# Mutational analysis of an antibody Fv designed against VirB7

An aspartate in a loop, beside strands rich in phenylalanine, marked the site on the target, the type IV secretion system putative lipoprotein VirB7 from Ignavibacteriota. Every structure and effect reported here came from computational prediction rather than measurement.

Target sequence: MKRIILLLFALLLVTSCSKKEEKFEAFGAEAFAFDIGDGTAEVNATVRVKGFTQTEKDNIYKAAVAYEVDLVKPDSTIRKSVFKFIQKDEKNEPINDVALDTQFSLDSTYKAGTYTLIYRIADKNSDNTLETKVNFDLEW

Starting Fv: VH: QVQLVQSGAEVKKPGASVKVSCKASGYTFTLVRAHWVRQAPGQGLEWMGEISLRNGKTNYNEKFNTRVTMTRDTSTSTVYMELSSLRSEDTAVYYCVLREPNTVNELLFYWGQGTTVTVSS VL: DIQLTQSPSFLSASVGDRVTITCSASTSKGLVEWYQQKPGKAPKLLIYTNKILESGVPSRFSGSGSGTEFTLTISSLQPEDFATYYCHQKYYKHSTFGQGTKLEIK

A model of the two together, with the target as the first chain:
Amino acid sequence: MKRIILLLFALLLVTSCSKKEEKFEAFGAEAFAFDIGDGTAEVNATVRVKGFTQTEKDNIYKAAVAYEVDLVKPDSTIRKSVFKFIQKDEKNEPINDVALDTQFSLDSTYKAGTYTLIYRIADKNSDNTLETKVNFDLEW
Amino acid sequence: QVQLVQSGAEVKKPGASVKVSCKASGYTFTLVRAHWVRQAPGQGLEWMGEISLRNGKTNYNEKFNTRVTMTRDTSTSTVYMELSSLRSEDTAVYYCVLREPNTVNELLFYWGQGTTVTVSS
Amino acid sequence: DIQLTQSPSFLSASVGDRVTITCSASTSKGLVEWYQQKPGKAPKLLIYTNKILESGVPSRFSGSGSGTEFTLTISSLQPEDFATYYCHQKYYKHSTFGQGTKLEIK
């Protein structure tokens, strides 16, 4: 029993003694809604992420970041999964950040007001996840 | 399974008008916009304008604003582009494009086969 | 007034090459699409929303960029990829195409 506990503790210490890595975090969030004039609004949004794990082989760097976006309406009700994607990037140099571009439409049943996008983000090359929000105003 | 079938090739004289049709099949005509794009021989793509299939509201490229008319017939799932006062430089292939927002992060894009319009004396 | 500047206008490359085509926009509010066109055919959508690959498009095609600078990359050029490529930006009521990039066999 003591040896098993010691091995588990030593394993935890080894995993915590890795080199310093950039924190997995989101930044630069923007969202815009545009009344197209035919009873629809187009929503364009983006969030940038950095600190994801990259794989490297022969100077080719690859990243994979999954995201799913939920919409919070002005009355606080939620429409789940208005957008989802796995953003894969490949460069011949280290990847500094990636943009999680998002586009969807709203019809005229959506009332004017302030909406919130909730980004649920997962690094596919690690166990890291994060959540971030961005607001937009809808006017008709 | 969505198909866009455009009307056949046209030969016109300068000063005439042409009306190109684009019929959609295998599709429900709801929250869709139709665009018209043309391409002169050896040239790039040129956006001409768009029409909402829901309410008929149009938005034209200023270059064509005085000569282009776009209409739709929801009962036949057909859109039309009419270009008047034709000139030789209007010789081009004319494409209809249906664009549909969807509920799961896909923008659906359907291109017609193109309609050749030749304007010659 | 949206401006969309595509570069280069002409590119000569060999099968197996990695090629890159760039597109510069005058506004950051729009999203970019990439089209491939072969002679006598309608344009074919490759990429939309800057980076999303259209269904049935080979994975050697990729889109990158955000804001005002966008890139189409073909990771290993195939014989069927020799075509003209267009970027397109739609922002609100504005729509414009880049002038095109003709990709020819070296």
């Amino acid at each position: 029993m003591k040896r098993i506990i010691l091995l588990l503790f030593a394993l935890l210490l080894v995993t915590s003694c890795s080199k310093k890595e950039e924190k997995f975090e989101a930044f630069g969030a923007e969202a815009f809604a545009f009344d197209i004039g035919d009873g629809t609004a187009e929503v364009n949004a983006t969030v940038r992420v950095k600190g994801f794990t990259q794989t490297e082989k022969d100077n080719i760097y690859k990243a994979a970041v999954a995201y799913e976006v939920d919409l919070v309406k002005p009355d606080s009700t939620i429409r789940k999964s208005v957008f989802k994607f796995i953003q894969k990037d490949e460069k011949n140099e280290p990847i500094n950040d990636v943009a999680l571009d998002t586009q969807f439409s709203l019809d005229s049943t959506y009332k004017a007001g302030t909406y919130t996008l909730i980004y649920r983000i997962a690094d596919k090359n690690s166990d890291n996840t994060l959540e971030t929000k961005v607001n937009f105003d809808l006017e008709w | 399974q969505v198909q866009l079938v455009q009307s056949g090739a046209e030969v016109k004289k300068p000063g005439a008008s042409v009306k190109v049709s684009c019929k959609a099949s295998g599709y429900t005509f709801t929250l869709v916009r139709a665009h018209w794009v043309r391409q002169a021989p050896g040239q790039g793509l040129e956006w001409m304008g768009e029409i909402s299939l829901r309410n008929g509201k149009t938005n034209y490229n200023e270059k064509f604003n005085t000569r282009v008319t776009m209409t739709r017939d929801t009962s036949t799932s057909t859109v039309y582009m009419e270009l008047s006062s034709l000139r030789s430089e209007d010789t081009a292939v004319y494409y209809c494009v249906l664009r549909e927002p969807n509920t799961v992060n896909e923008l659906l894009f359907y291109w017609g086969q193109g309609t050749t319009v030749t304007v010659s004396s | 007034d949206i401006q969309l500047t595509q570069s280069p206008s002409f590119l000569s490359a060999s099968v197996g090459d990695r090629v890159t085509i760039t597109c510069s926009a005058s506004t950051s509010k729009g999203l970019v699409e990439w089209y491939q066109q072969k002679p006598g055919k309608a344009p074919k959508l490759l990429i939309y929303t800057n980076k999303i690959l259209e269904s049935g498009v080979p994975s050697r095609f990729s889109g990158s960029g955000s804001g005002t600078e966008f890139t189409l990359t073909i990771s290993s050029l195939q014989p069927e990829d020799f075509a003209t490529y267009y970027c397109h930006q739609k922002y609100y009521k504005h729509s414009t195409f880049g002038q095109g990039t003709k990709l020819e066999i070296k």

Numbering ran sequentially along each chain. Initially, the heavy chain met the loop aspartate, target Asp38, while the light chain lay across the strands, touching target Phe32, Phe34, Phe83 and Phe85. Each mutant was compared with the parent sequence, the best design at that point.

(1) Light-chain I52W, in CDR-L2, was predicted to be a strongly affinity-reducing change. The isoleucine had rested against target Phe83 and Phe85, whereas the mutant could not be placed reliably on the target. The indole may have been too bulky to fit beside these rings. Isoleucine was retained.

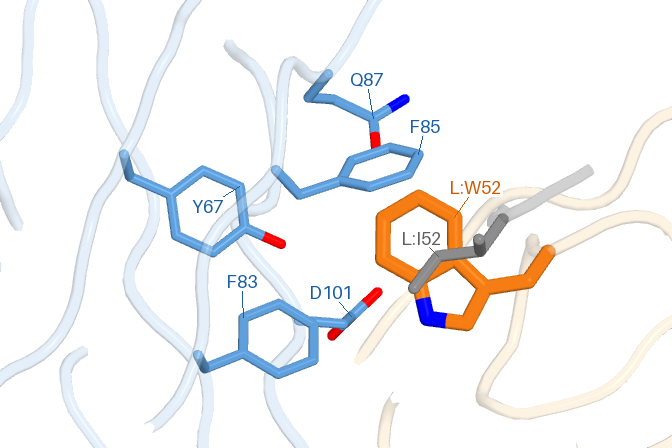
Light-chain I52W, with the old side chain in gray, the new one in orange, and target Tyr67, Phe83, Phe85, Gln87 and Asp101 in blue. Each close-up shows one of several predicted models, with close polar atoms joined by dashes; only those that persist from model to model count as bonds in the text.

(2) Light-chain N50K, in CDR-L2, amounted to a large loss for predicted binding. The asparagine had lain against target Asp101 and hydrogen-bonded to it; with lysine, no dependable binding arrangement emerged. Although lysine complements aspartate in charge, the position may have required a short amide. The mutation was discarded.

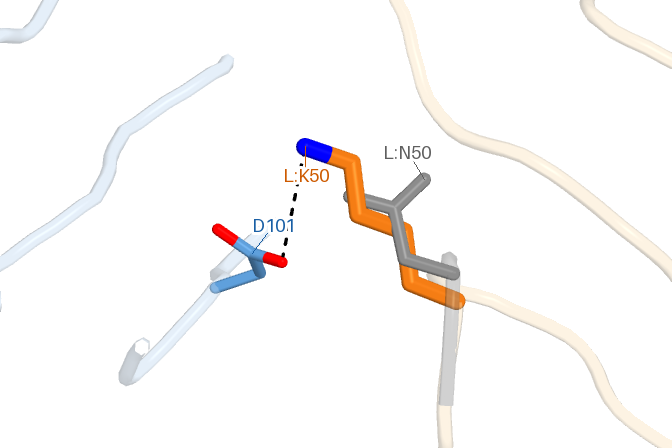
Light-chain N50K beside target Asp101.

(3) With light-chain K90R in CDR-L3, the Fv was predicted to outbind the parent sequence. The lysine had made no persistent target contact, whereas arginine reached target Ile36. Heavy-chain Asn55, Asn59 and Asn102 also gained hydrogen bonds to the target backbone at Asp38, Ile36 and Gln103, respectively. The longer side chain, with its flat guanidinium, may have helped seat both chains. K90R was carried forward.

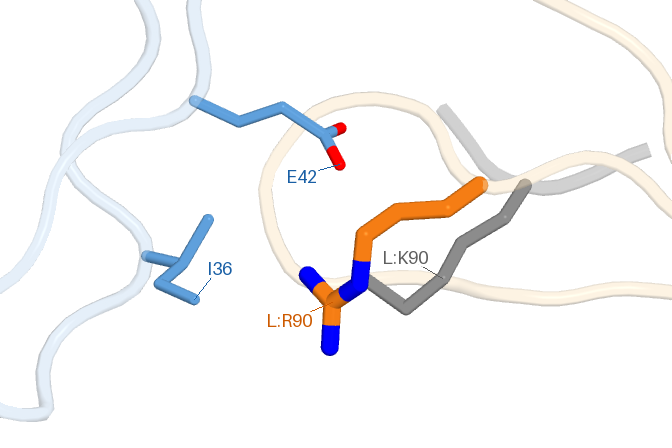
Light-chain K90R with target Ile36 and Glu42.

(4) Light-chain G30Y, in CDR-L1, was computed to be roughly affinity-neutral. The glycine had only grazed target Asn44, while tyrosine packed against target Phe32 and Phe34. However, light-chain Tyr92 lost contact with target Phe34, and light-chain Lys93 with target Ile36, suggesting that new packing merely replaced old. The parent sequence was kept.

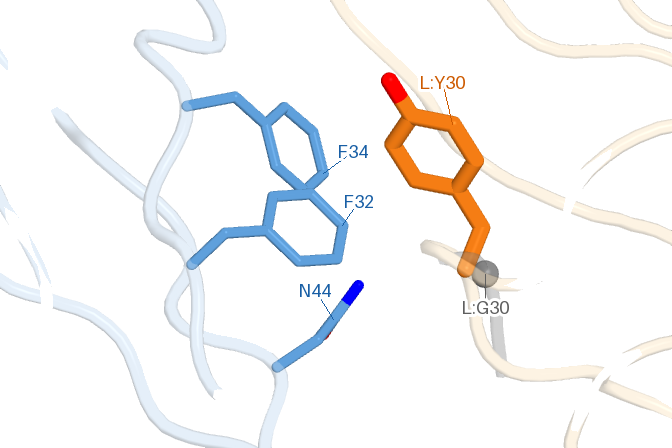
Light-chain G30Y with target Phe32, Phe34 and Asn44.

(5) Heavy-chain N102K, in CDR-H3, represented a loss for predicted binding and was discarded. The asparagine had hydrogen-bonded to the backbone of target Gln103 and, through its own backbone, to that of target Ser105. Lysine held no lasting contact, and light-chain Arg90 left target Ile36. New contacts from heavy-chain Val104 to target Val82 and Phe83, and from light-chain Ser66 to target Asp101, apparently did not compensate.

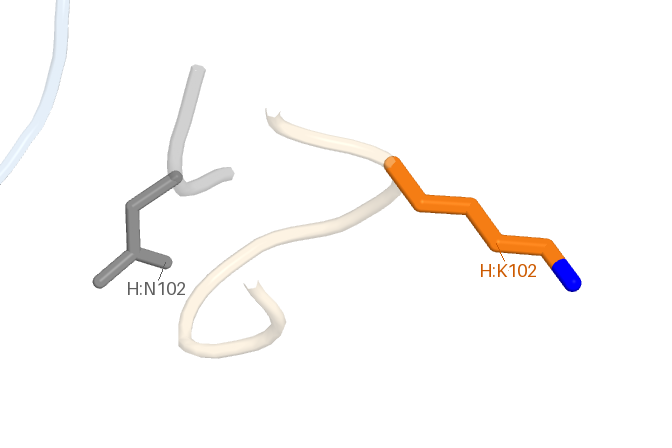
Heavy-chain N102K, with the old binder superimposed on the new pose and no target residue near enough to draw.

(6) With light-chain Y91R in CDR-L3, the Fv was expected to bind less well than the parent sequence. Both side chains lay against target Phe34, but heavy-chain Asn102 lost its hydrogen bond to the backbone of target Gln103. An aromatic ring may have suited the phenylalanine better, although the contacts did not settle the cause. Tyrosine was retained.

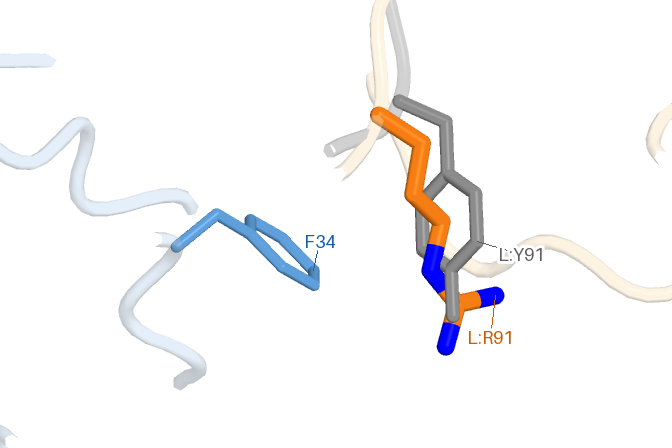
Light-chain Y91R beside target Phe34.

(7) Light-chain L31F, in CDR-L1, was an affinity-enhancing change in the modelled complex. The leucine had touched target Asn44 and Gln103; phenylalanine kept these contacts and extended to target Asp101 and Thr102. Its flat ring probably covered the polar strand surface more fully, outweighing the lost hydrogen bond from heavy-chain Asn102 to the backbone of target Gln103. L31F was carried forward.

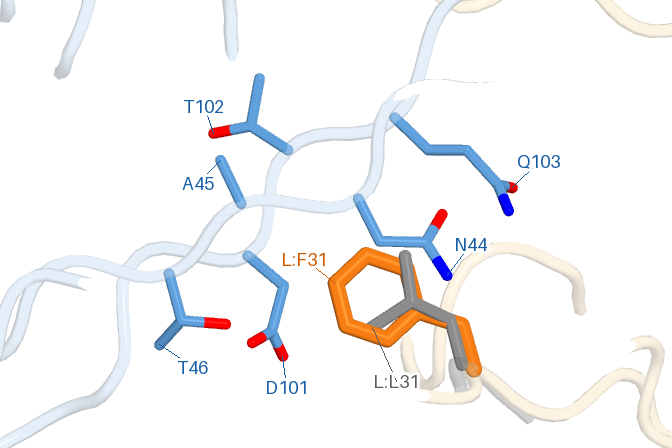
Light-chain L31F with target Asn44, Ala45, Thr46, Asp101, Thr102 and Gln103.

(8) Light-chain F31I, at the same position, registered as a loss for predicted binding. Isoleucine reached only target Asn44 and Gln103, as leucine had. Gains elsewhere, including a salt bridge from heavy-chain Arg99 to target Glu42 and the restored heavy-chain Asn102 hydrogen bond, did not rescue the mutant. The ring's breadth therefore seemed more important than hydrophobicity alone, and phenylalanine stayed.

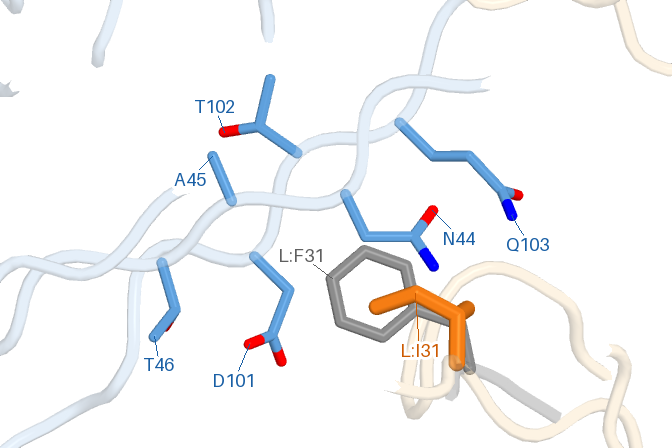
Light-chain F31I with target Asn44, Ala45, Thr46, Asp101, Thr102 and Gln103.

(9) With light-chain K51A in CDR-L2, predicted binding fell far below that of the parent sequence. The lysine had formed a salt bridge with target Asp101, whereas alanine touched target Phe85. The Fv shifted, breaking the hydrogen bonds from heavy-chain Asn55 and Asn59 to the target loop and separating light-chain Lys29 from target Phe32. The long, charged side chain probably helped orient the Fv, and it was retained.

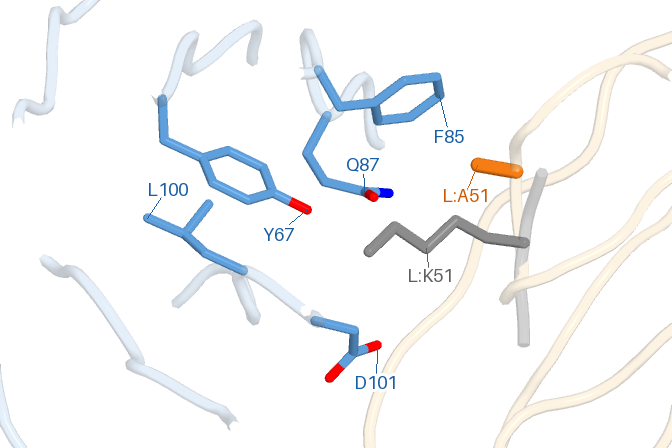
Light-chain K51A with target Tyr67, Phe85, Gln87, Leu100 and Asp101.

(10) Light-chain G30M, in CDR-L1, was predicted to be essentially affinity-neutral. Where glycine had brushed target Asn44, methionine lay against target Phe34. Light-chain Tyr91 lost its contact with that ring, and light-chain Ser66 lost a hydrogen bond to target Arg48. As with tyrosine here, gains and losses appeared to cancel, and glycine was kept.

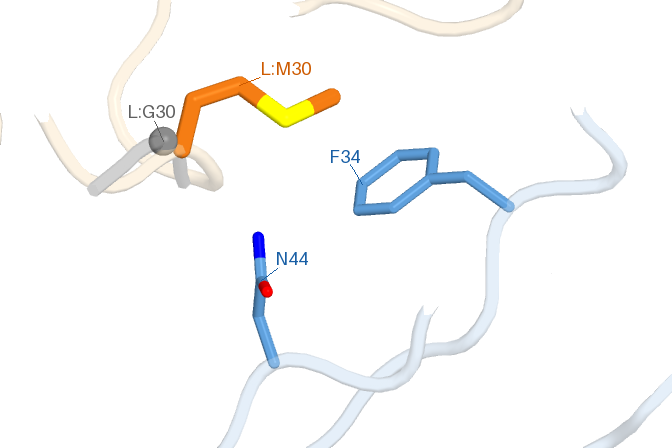
Light-chain G30M with target Phe34 and Asn44.

(11) Heavy-chain V104L, in CDR-H3, was of little consequence for predicted binding. Packing moved from target Lys84 with valine to target Val82 with leucine, and light-chain Lys51 gained a hydrogen bond to target Gln87. The larger aliphatic side chain seemingly traded one modest contact for another, and it was not adopted.

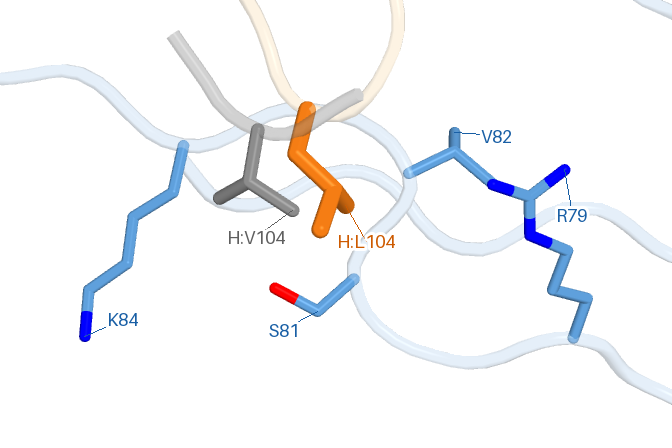
Heavy-chain V104L with target Arg79, Ser81, Val82 and Lys84.

(12) With light-chain Y92G in CDR-L3, the Fv was computed to outbind the parent sequence. The tyrosine had packed against target Phe34, while glycine only skimmed target Phe34 and Ile36. Hydrogen bonds formed from heavy-chain Ser52 to target Asp38, and from light-chain Lys51 to target Gln87, while light-chain Ser66 switched from target Arg48 to Asp101. Heavy-chain Asn55 and Asn59 lost their bonds to the target loop. Removing the ring may have let the Fv settle more favorably overall. Y92G was carried forward.

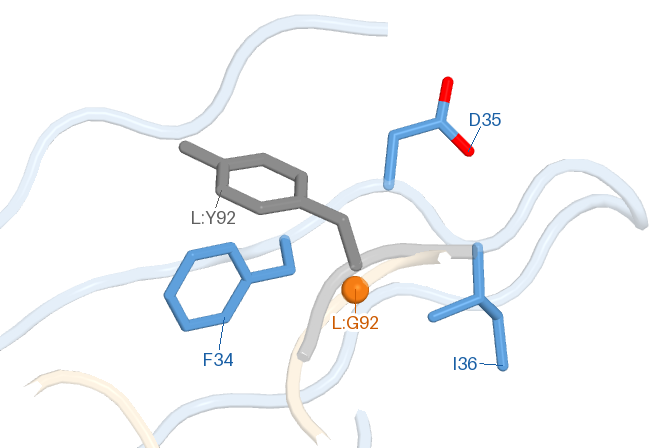
Light-chain Y92G with target Phe34, Asp35 and Ile36.

(13) Heavy-chain R33S, in CDR-H1, was an affinity-reducing change in the modelled complex. The arginine had leaned on target Ile36 and formed a salt bridge with target Asp38, which serine scarcely reached. Contacts from heavy-chain Ser52 and Asn55 to that aspartate also disappeared, as did packing between heavy-chain Pro101 and target Thr40. The charge pair probably organized the grip on this loop, and arginine was retained.

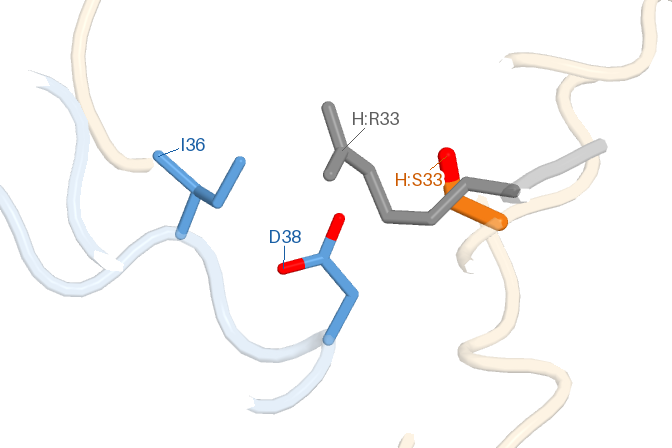
Heavy-chain R33S with target Ile36 and Asp38.

(14) Heavy-chain V104T, in CDR-H3, amounted to a loss for predicted binding and was discarded. Neither threonine nor, in this parent sequence, valine touched the target consistently, so direct contacts offered no explanation. Heavy-chain Ser52 and light-chain Thr49 lost hydrogen bonds to target Asp38 and Gln103, respectively, and light-chain Lys29 left target Phe32. Since leucine had been tolerated, the added hydroxyl may have disturbed CDR-H3.

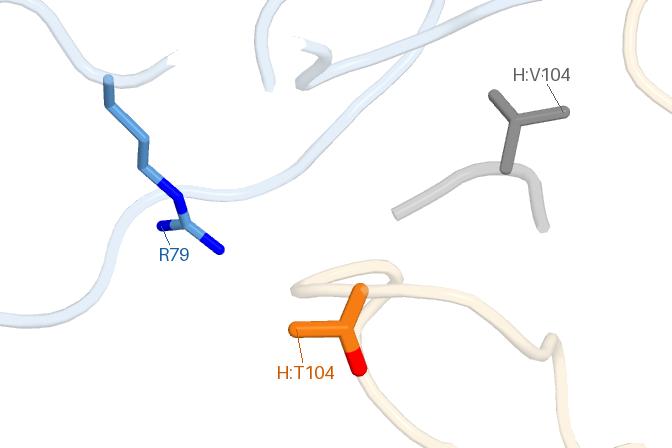
Heavy-chain V104T with target Arg79, the old binder superimposed on the new pose.

(15) With heavy-chain P101L in CDR-H3, the Fv was predicted to outbind the parent sequence. The proline had touched target Thr40; leucine packed against target Glu42, Gln103 and Phe104, and its backbone hydrogen-bonded to target Ser105. Heavy-chain Arg33 gained a hydrogen bond to target Thr40 and a salt bridge to target Glu42, while light-chain Arg90 lost its bridge to that glutamate. Heavy-chain Asn55 regained its bond to the backbone of target Asp38. Greater reach and a less constrained backbone may both have contributed. P101L was carried forward.

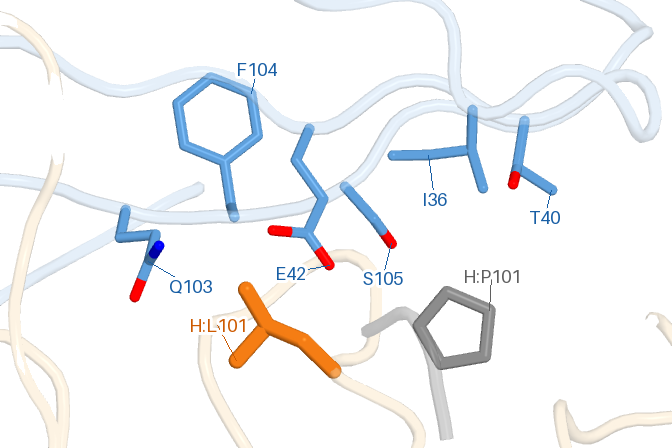
Heavy-chain P101L with target Ile36, Thr40, Glu42, Gln103, Phe104 and Ser105.

The best design combined light-chain L31F, K90R and Y92G with heavy-chain P101L. It was predicted to bind far better than the starting Fv, with a confidently modelled interface.

Final Fv: VH: QVQLVQSGAEVKKPGASVKVSCKASGYTFTLVRAHWVRQAPGQGLEWMGEISLRNGKTNYNEKFNTRVTMTRDTSTSTVYMELSSLRSEDTAVYYCVLRELNTVNELLFYWGQGTTVTVSS VL: DIQLTQSPSFLSASVGDRVTITCSASTSKGFVEWYQQKPGKAPKLLIYTNKILESGVPSRFSGSGSGTEFTLTISSLQPEDFATYYCHQRYGKHSTFGQGTKLEIK

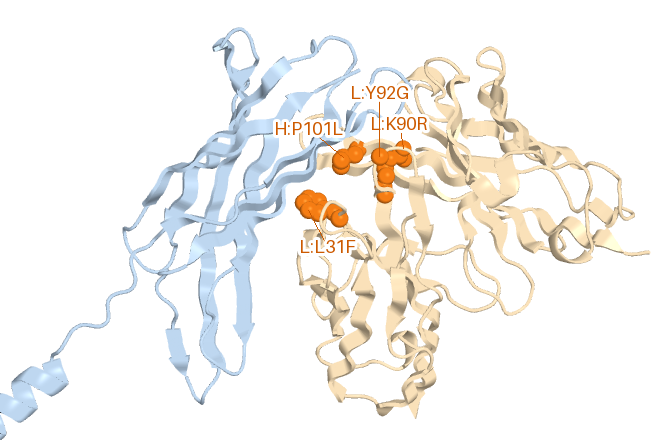
The whole final complex, with the target in pale blue, the Fv in pale orange and side chains differing from the start as orange spheres.

At the target loop around Asp38 and nearby Glu42, the predictions favored long, basic side chains, notably heavy-chain Arg33, supported by heavy-chain Arg54 and Arg99 and by light-chain Arg90 against target Ile36. Along the target strand from Asp101 to Ser105, they favored a broad ring at light-chain position 31, a short amide at light-chain 50, lysine at light-chain 51, and leucine and asparagine at heavy-chain 101 and 102. The target's phenylalanines were best met by light-chain Ile52 and Tyr91, with glycine preferred over tyrosine at light-chain 92.

The predictions disfavored shortening heavy-chain Arg33 or light-chain Lys51, placing tryptophan at light-chain 52, and introducing a hydroxyl at heavy-chain 104. Despite the acidic residues in the site, positive charge was unfavorable at light-chain 50 and 91 and at heavy-chain 102. Extra bulk at light-chain 30 displaced neighboring contacts and brought no predicted benefit.